Biochemist: What is the target?

Structural biologist: Tubby C 2 from Oscillospiraceae, possibly just one domain of it. The site is mostly loops, with exposed hydrophobic side chains flanked by lysines. Every structure and binding effect here is computed, and none is measured.

Biochemist: The target sequence is: MKYQIKQKIFSIADGFKIKNDAGEDVYTVKSQLLSIGNKLKILDLSGSELCYIEQKLLKFMPEYKIIISGQEIATVKKKFSLLRNNFIINGNGGDFTVEGNYTGHEFKIKNGNTVVAVISKKFFSMSDTYGVEIDDGQDQIVGLALAIVIDMVCHDKK

The starting design, an 80-residue helical minibinder, is: SYIEQRKEIQKQIKELFDEIQALYKAGEISDDVMEAAEERMDAIGDELDALFDAGEPYKEIKKVFKERMKEQKEFVKENQ

Here is the predicted structure of the unmutated complex.
């Protein structure tokens, strides 16, 4: 399925809606971008929490935890010294890697050899969004959470 | 407060990382040394967060922090 996500998450005080390829709202992202660490939630349209995203503290680079149903499923961090695998994604049961132009929103997320998600500005003609296509056989919330957190890690100026 | 104490430690962690990064960009430490330095800095952050979460006195947290920062500086110096 294809989704539309707003760029510049740090400029959006209360959050935004995730839309499908028809422009319809499908999820709500709520954010708390102040204090000692950033916190985000992905909610369904009824307000039920599907995913919780929390920034880890005392790190030299931005690093975030992805939590689903009270369980940490992944941690995402940018590695500075390695040109290959510029991200460390530590997750239970997953071998996630990121390939492409992370700052330009032109990349893919893989689990082993399987493409989980493709991120591109070319999916939609809107300048303030990027598109995420998640393979129908993959967890859609995990794919969306990974895409959002990678964007945050790449554009966090703290 | 714990918030201000964490912010002070975070600032010093960032400053040391910036110094190490400058050495790497100048070609004074190898790719392998930079990778190891990143891993060591990561472990320092995790250790200090665990101490804060456990409610340890800031005096003890600061003592551990100073020791780990000294060890990190010596590691980088020995591998220049």
């Amino acid at each position: 399925m294809k989704y539309q996500i707003k760029q510049k998450i740090f400029s959006i005080a209360d959050g935004f809606k995730i839309k499908n390829d028809a422009g319809e709202d499908v999820y709500t992202v709520k954010s708390q971008l102040l204090s000692i660490g950033n916190k985000l939630k992905i909610l369904d349209l009824s307000g039920s929490e599907l995913c919780y995203i929390e920034q880890k503290l005392l790190k030299f680079m931005p690093e975030y935890k992805i939590i689903i149903s009270g369980q940490e499923i992944a941690t995402v961090k940018k590695k500075f010294s390695l040109l290959r695998n510029n991200f460390i994604i530590n997750g239970n049961g997953g071998d996630f890697t990121v390939e492409g132009n992370y700052t330009g929103h032109e990349f893919k997320i893989k689990n082993g050899n399987t493409v989980v998600a493709v991120i591109s500005k070319k999916f939609f003609s809107m300048s303030d969004t990027y598109g995420v296509e998640i393979d129908d056989g993959q967890d859609q919330i995990v794919g969306l959470a990974l895409a959002i957190v990678i964007d945050m890690v790449c554009h966090d100026k703290k | 407060s714990y918030i201000e104490q964490r912010k002070e430690i975070q600032k010093q962690i960032k400053e040391l990382f910036d110094e190490i990064q400058a050495l790497y960009k100048a070609g004074e430490i190898s790719d392998d040394v930079m990778e190891a330095a990143e891993e060591r800095m990561d472990a320092i952050g995790d250790e200090l967060d665990a101490l804060f979460d456990a409610g340890e006195p800031y005096k003890e947290i600061k003592k551990v922090f100073k020791e780990r920062m000294k060890e990190q500086k010596e590691f980088v110096k020995e591998n220049q």

How do they meet?

Structural biologist: The binder's first two helices lie against the target's L57, L58, F60 and F80, while acidic residues on helix 2 pair with the target's K56, K59, K77 and K79. Each design adds substitutions to the incumbent, the best binder so far, and is compared with it.

Biochemist: Do K7R and E38H make the binder bind better?

Structural biologist: No, predicted binding is worse. K7, on helix 1, only grazes target I36, but E38, on helix 2, packs against target F60 and hydrogen-bonds to F80 and S81. Histidine may not reproduce those bonds, though the variant has no reliable placement to inspect.

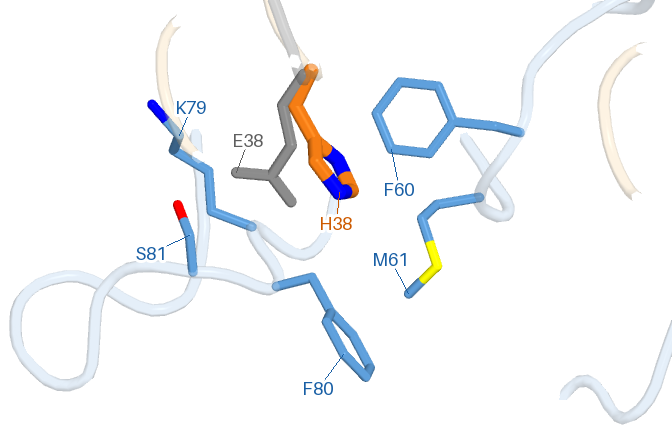
E38H laid onto the earlier pose near target F60, F80 and S81, with the old side chain gray, the new one orange and target residues blue. Here and below, any dashes link polar atoms that lie close in one sampled model; the text counts only contacts that most of the models share.

Biochemist: Tell me if F17K, E38Y and L48E compromise binding.

Structural biologist: Yes, the model has it compromised, and the binder's position becomes uncertain. F17, on helix 1, lies against target F60 and F80, and L48, on helix 2, brushes L58. Charges beside those hydrophobic groups plausibly cost something, which leaves the tyrosine hard to judge.

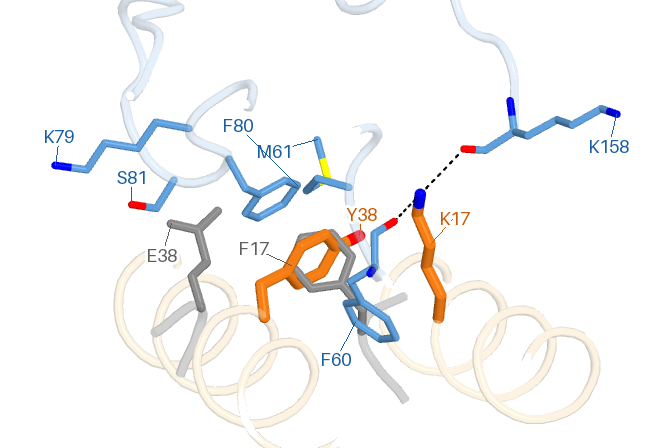
E38Y and F17K with target F60, M61, F80 and S81.

Biochemist: Which direction does affinity move with K14R and D49G?

Structural biologist: Downward, in the prediction, with no dependable pose. K14, on helix 1, hardly reaches target F60, whereas D49 rests against L57 and L58. Glycine removes that side chain and may loosen helix 2.

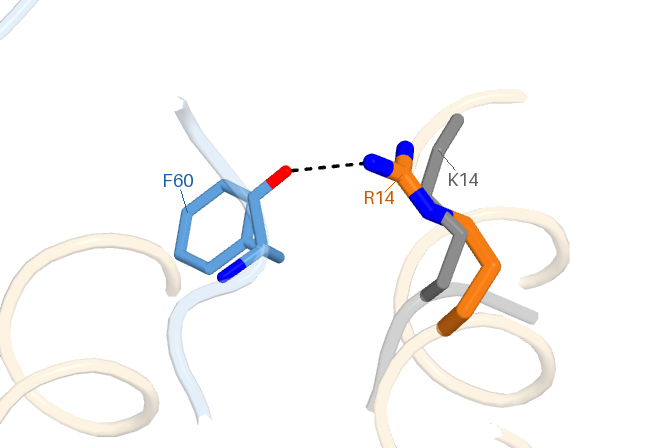
K14R beside target F60.

Biochemist: Do Q21V, E38W and F52L reduce the binder's hold?

Structural biologist: No, the modelled hold becomes firmer, and this is the new incumbent. W38 trades glutamate's hydrogen bonds for packing on target F60, M61, K79 and F80, and a broad ring should suit that largely nonpolar surface. V21 gives up glutamine's contact with target F80, and position 52 shifts from L58 to L57. The binder's Q10 also picks up backbone hydrogen bonds to target I36 and L57. The three substitutions share the credit.

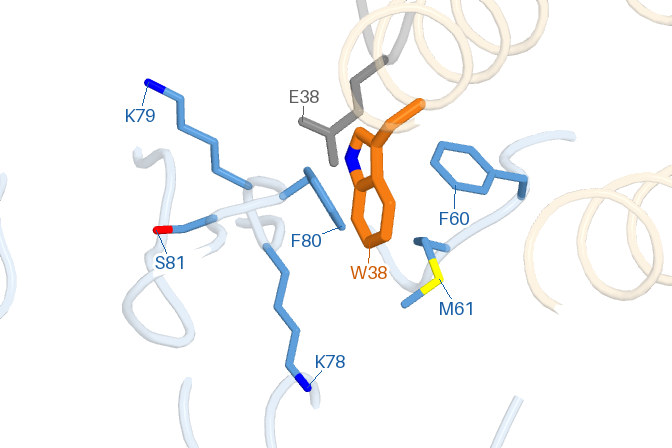
E38W among target F60, M61, K79 and F80.

Biochemist: Would K25D and D31E help or hurt?

Structural biologist: They are predicted to hurt. Position 25, on helix 1, makes no lasting contact either way, and 31, on helix 2, touches target L82 before and after. The binder's Q10 loses its bond to target I36, but the local contacts don't explain why.

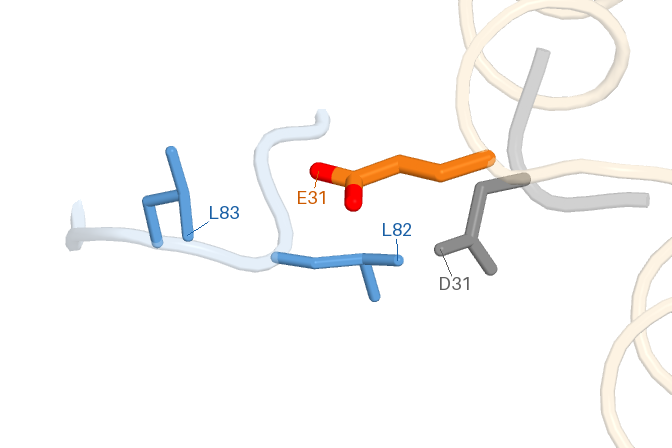
D31E near target L82 and L83.

Biochemist: Is the I13V, D31L variant worth pursuing?

Structural biologist: No, it is expected to bind far worse, and it cannot be placed with confidence. I13, midway along helix 1, packs on target F60, so the shorter valine may leave a gap. Leucine might seem a natural neighbour for target L82, but its effect can't be separated.

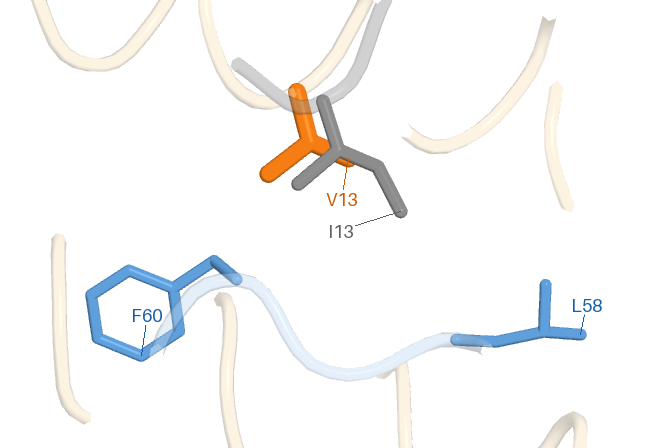
I13V laid onto the earlier pose, with target L58 and F60.

Biochemist: Do D46W and D49E improve binding?

Structural biologist: No, computed binding drops sharply and the pose is unresolved. On helix 2, D46 forms a salt bridge with target K59, and D49 lies against K56. Tryptophan removes the bridging charge and adds bulk, so I suspect it more than the conservative glutamate.

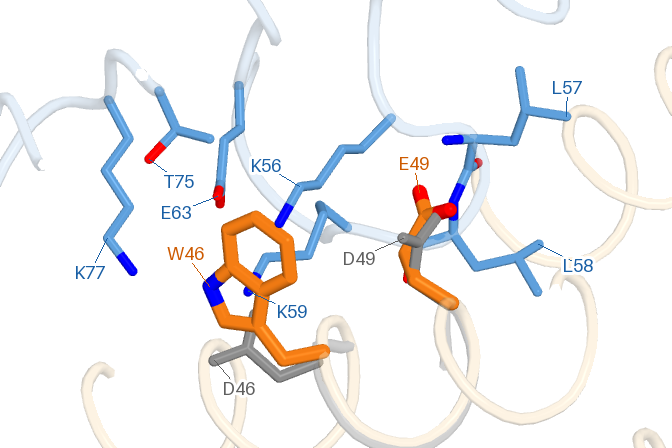
D46W and D49E laid onto the earlier pose, near target K56, K59 and E63.

Biochemist: Tell me whether R6L with D31E compromises binding.

Structural biologist: It doesn't; predicted binding is much stronger, and this becomes the incumbent. Early in helix 1, arginine's contact with target L57 gives way to leucine packing on I36, a good hydrophobic match. The binder's K7 gains contact with target S35, and its D49 bridges to K65. E31 has no stable contact here, so leucine is the likelier contributor.

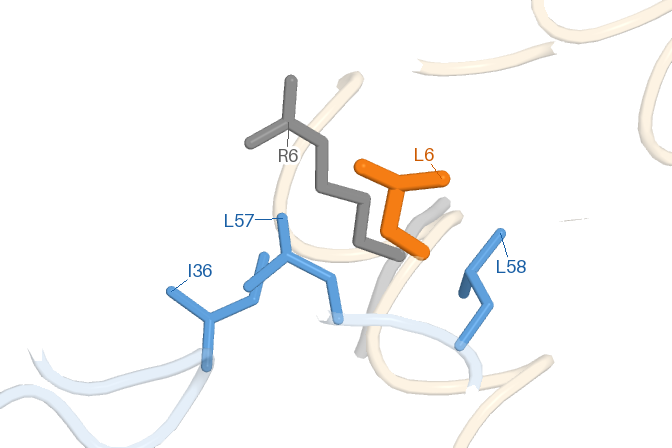
R6L with target I36, L57 and L58.

Biochemist: Which way does affinity move with L6M, K14M and D53A?

Structural biologist: Steeply downward, by the model. M6 packs on target L58 instead of I36, and A53 forfeits helix 2's end-of-site salt bridge to K65. The binder's I3 and K7 lose contacts too. M14 packs on target F60 and K158, apparently without making up for it.

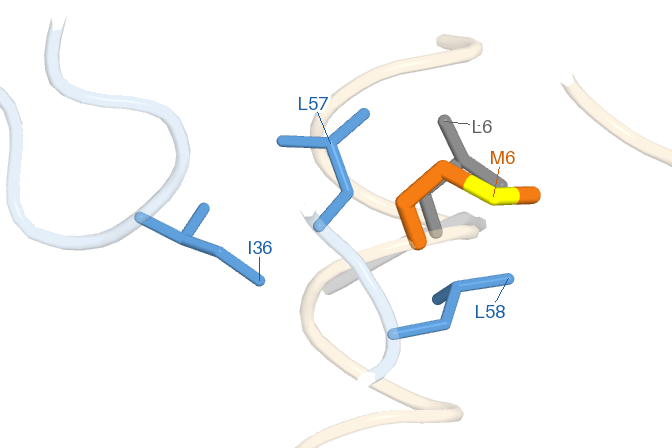
L6M with target I36, L57 and L58.

Biochemist: Do K7A and I13A weaken the hold?

Structural biologist: Yes, the predicted hold is greatly reduced. K7 hydrogen-bonds to target S35 and packs on I36, while I13 packs on L58 and F60. The alanines scarcely reach the target, probably leaving helix 1 poorly seated.

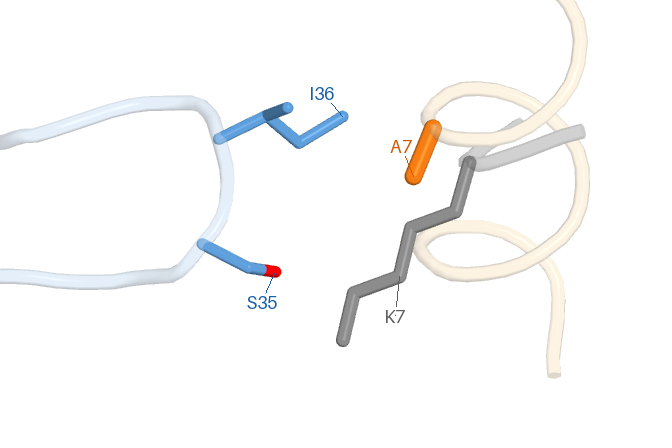
K7A beside target S35 and I36.

Biochemist: Would F17I and D53N help or hurt?

Structural biologist: Neither, really, in the prediction, so the incumbent stays. Isoleucine still packs on target F60, suggesting that position 17 needn't be aromatic. Asparagine loses the salt bridge to target K65, but also removes a negative charge near E54, and those effects may offset.

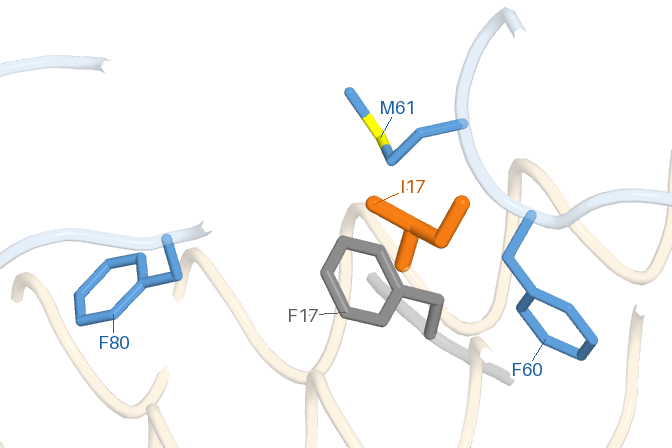
F17I near target F60, M61 and F80.

Biochemist: Is K7L, Q10R, W38H worth pursuing?

Structural biologist: No, its modelled binding is worse. L7 keeps target I36 but cannot hydrogen-bond to S35. R10 keeps glutamine's backbone bonds and adds one to target S35. H38 still packs on target F60, K79 and F80 and bonds to the F80 backbone, but loses K77. Meanwhile the binder's L6 and I9 lose hydrophobic contacts, which may outweigh the new bonds.

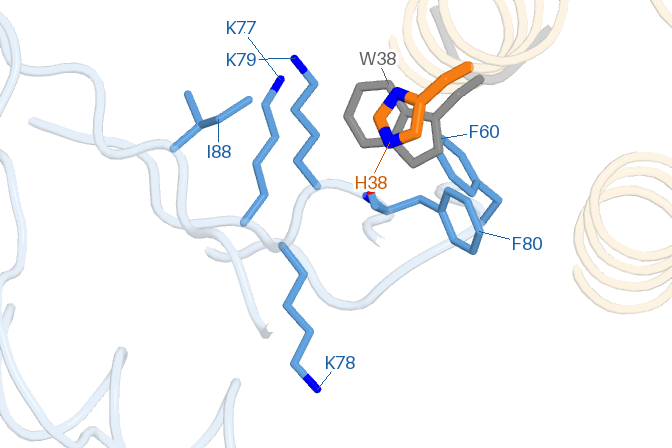
W38H with target F60, K77, K79 and F80.

Biochemist: Do I3R and K14I make it bind better?

Structural biologist: No, binding is predicted to fall. I3, at the start of helix 1, packs on target I36, which arginine merely skims. The binder's L6 and Q10 also let go of I36. I14 gains packing on target F60, but losing the cluster around I36 seems to matter more.

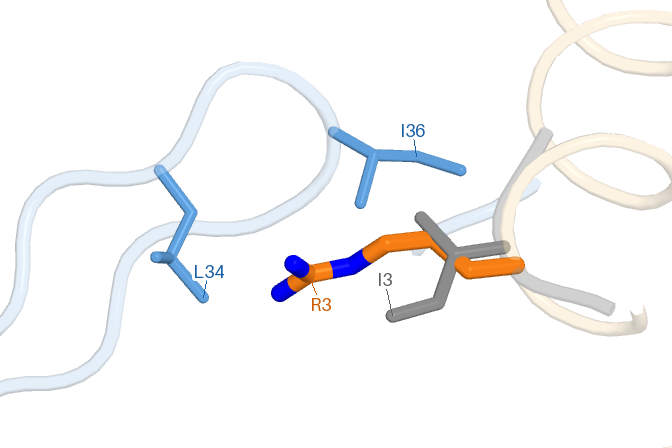
I3R near target L34 and I36.

Biochemist: Tell me if K25D with D49E compromises binding.

Structural biologist: No, the prediction is stronger binding, making this the incumbent. D25 stays clear of the target. E49 gives up the salt bridge to target K65, but packs on K56 and K59 and hydrogen-bonds to the backbone of L57 and L58. Its extra methylene plausibly brings the carboxylate within reach of that loop. Both substitutions appear in earlier losing designs, so their partners or background evidently matter.

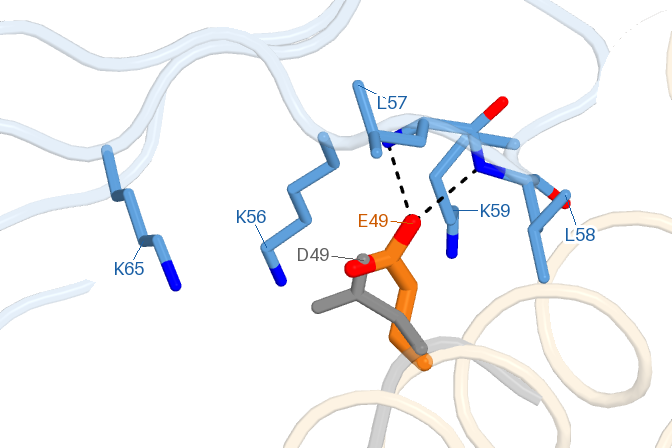
D49E with target K56, L57, L58, K59 and K65.

Biochemist: Where does affinity go with L6M, D42E and E49Q?

Structural biologist: Far downward, as computed. M6 keeps target L58 but again misses I36. D42, in the middle of helix 2, bridges target K59 and K77; glutamate keeps the K77 bridge and touches F60, but loses K59. Q49 preserves glutamate's contacts, so the other two look more suspect.

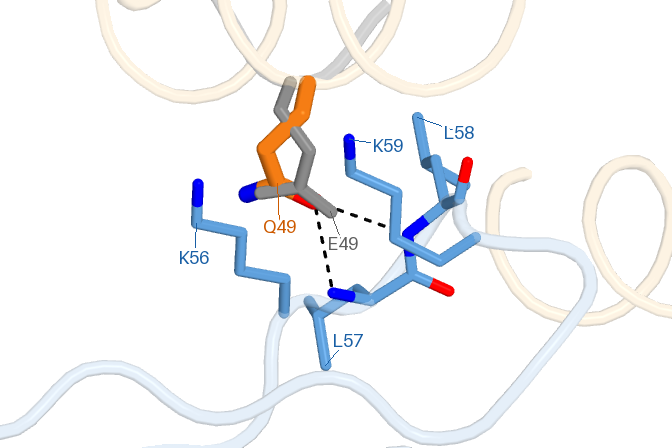
E49Q beside target K56, L57, L58 and K59.

Biochemist: Do E35Y and W38D reduce the hold?

Structural biologist: Yes, the expected hold is much weaker. Y35, on helix 2, adds target L82 to its F80 contact. But D38 touches only F60, giving up M61, K79 and F80. A small charged group seems a poor cover for that patch.

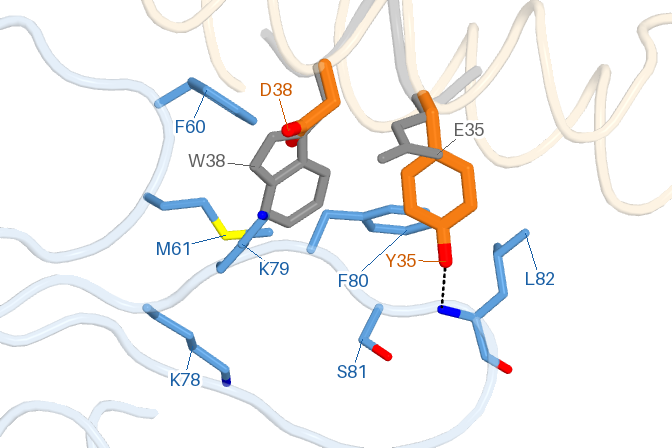
W38D and E35Y with target F60, M61, K79, F80 and L82.

Biochemist: Would K14D and D42E help or hurt?

Structural biologist: Hurt, according to the model. D14 gains a salt bridge to target K158, but E42 again keeps K77 while losing K59, and helix 1 loses contacts with I36. Aspartate's shorter reach may be what fits between the two lysines.

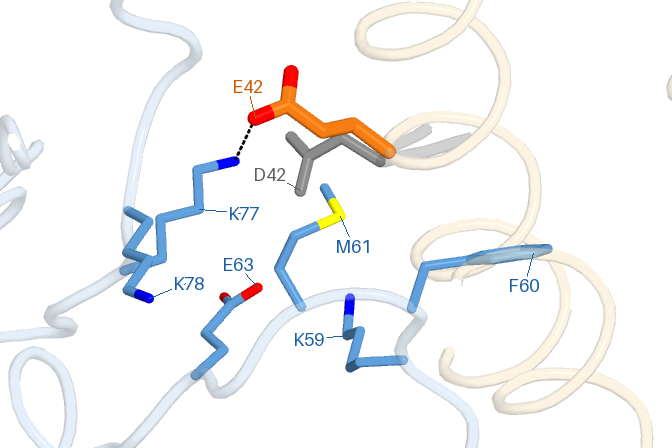
D42E near target K59, M61, E63 and K77.

Biochemist: Is Q10K, D46A, F75Y worth pursuing?

Structural biologist: No, predicted binding is far worse. K10 keeps the backbone bond to target I36 but loses the one to L57; lysine can only donate hydrogen bonds, whereas glutamine also accepts them. A46 loses the salt bridge to target K59. Position 75, on helix 3, is off the interface before and after.

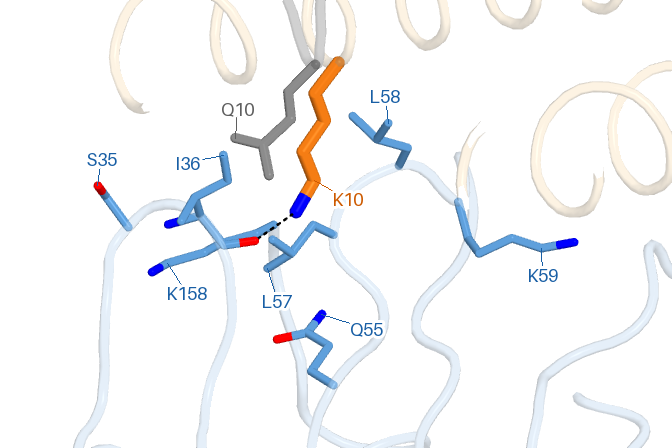
Q10K with target S35, I36, L57 and L58.

Biochemist: Do W38L and D42K make it bind better?

Structural biologist: No, modelled binding is much worse. L38 retains target F60 and F80 but not M61 or K79. K42 loses the salt bridges and puts a positive charge beside target K77, which probably repels it.

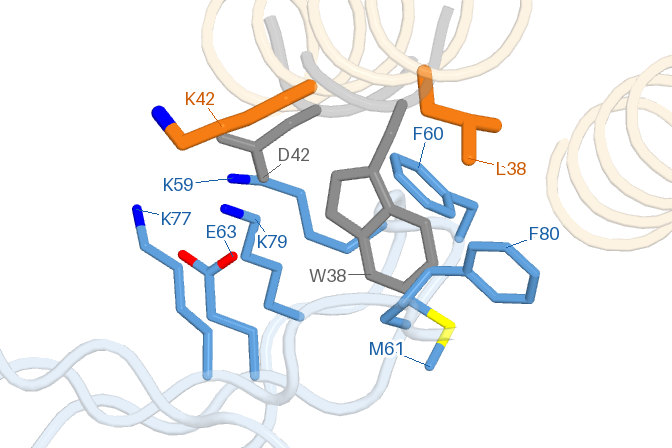
W38L and D42K with target K59, F60, K77 and F80.

Biochemist: Which design is best overall?

Structural biologist: The one carrying R6L, Q21V, K25D, D31E, E38W, D49E and F52L. It has a confidently modelled interface and is predicted to bind far better than the start. Its sequence is: SYIEQLKEIQKQIKELFDEIVALYDAGEISEDVMEAAWERMDAIGDELEALLDAGEPYKEIKKVFKERMKEQKEFVKENQ

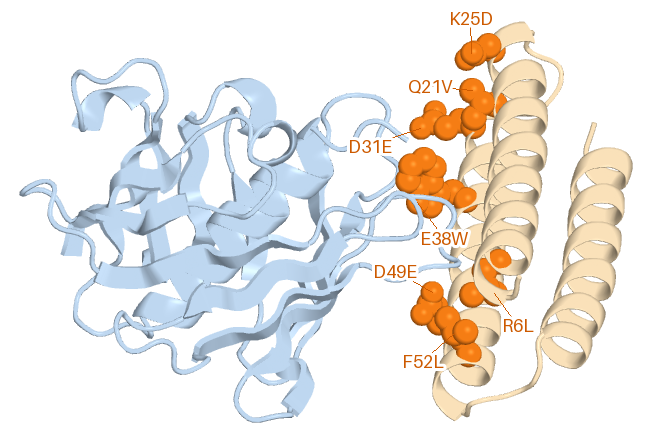
The final complex, with the target pale blue, the binder pale orange and side chains that differ from the start as orange spheres.

Biochemist: So what does this target want from a binder?

Structural biologist: Substitutions always come in groups here, so single-position preferences are inferences. On helix 1, the predictions favor branched hydrophobic residues at 3, 6 and 13 against target I36, L58 and F60, with phenylalanine or isoleucine at 17. They also favor K7 reaching target S35, and Q10 bonding to the loop backbones.

On helix 2, they favor tryptophan at 38 over target F60, M61, K79 and F80. Short aspartates at 42 and 46 meet target K59, with 42 also reaching K77, and a longer glutamate at 49 meets the backbone of L57 and L58.

They disfavor shrinking 13 or 38, methionine at 6, charging the hydrophobic positions, lengthening or reversing the charge at 42, and removing the acid at 46.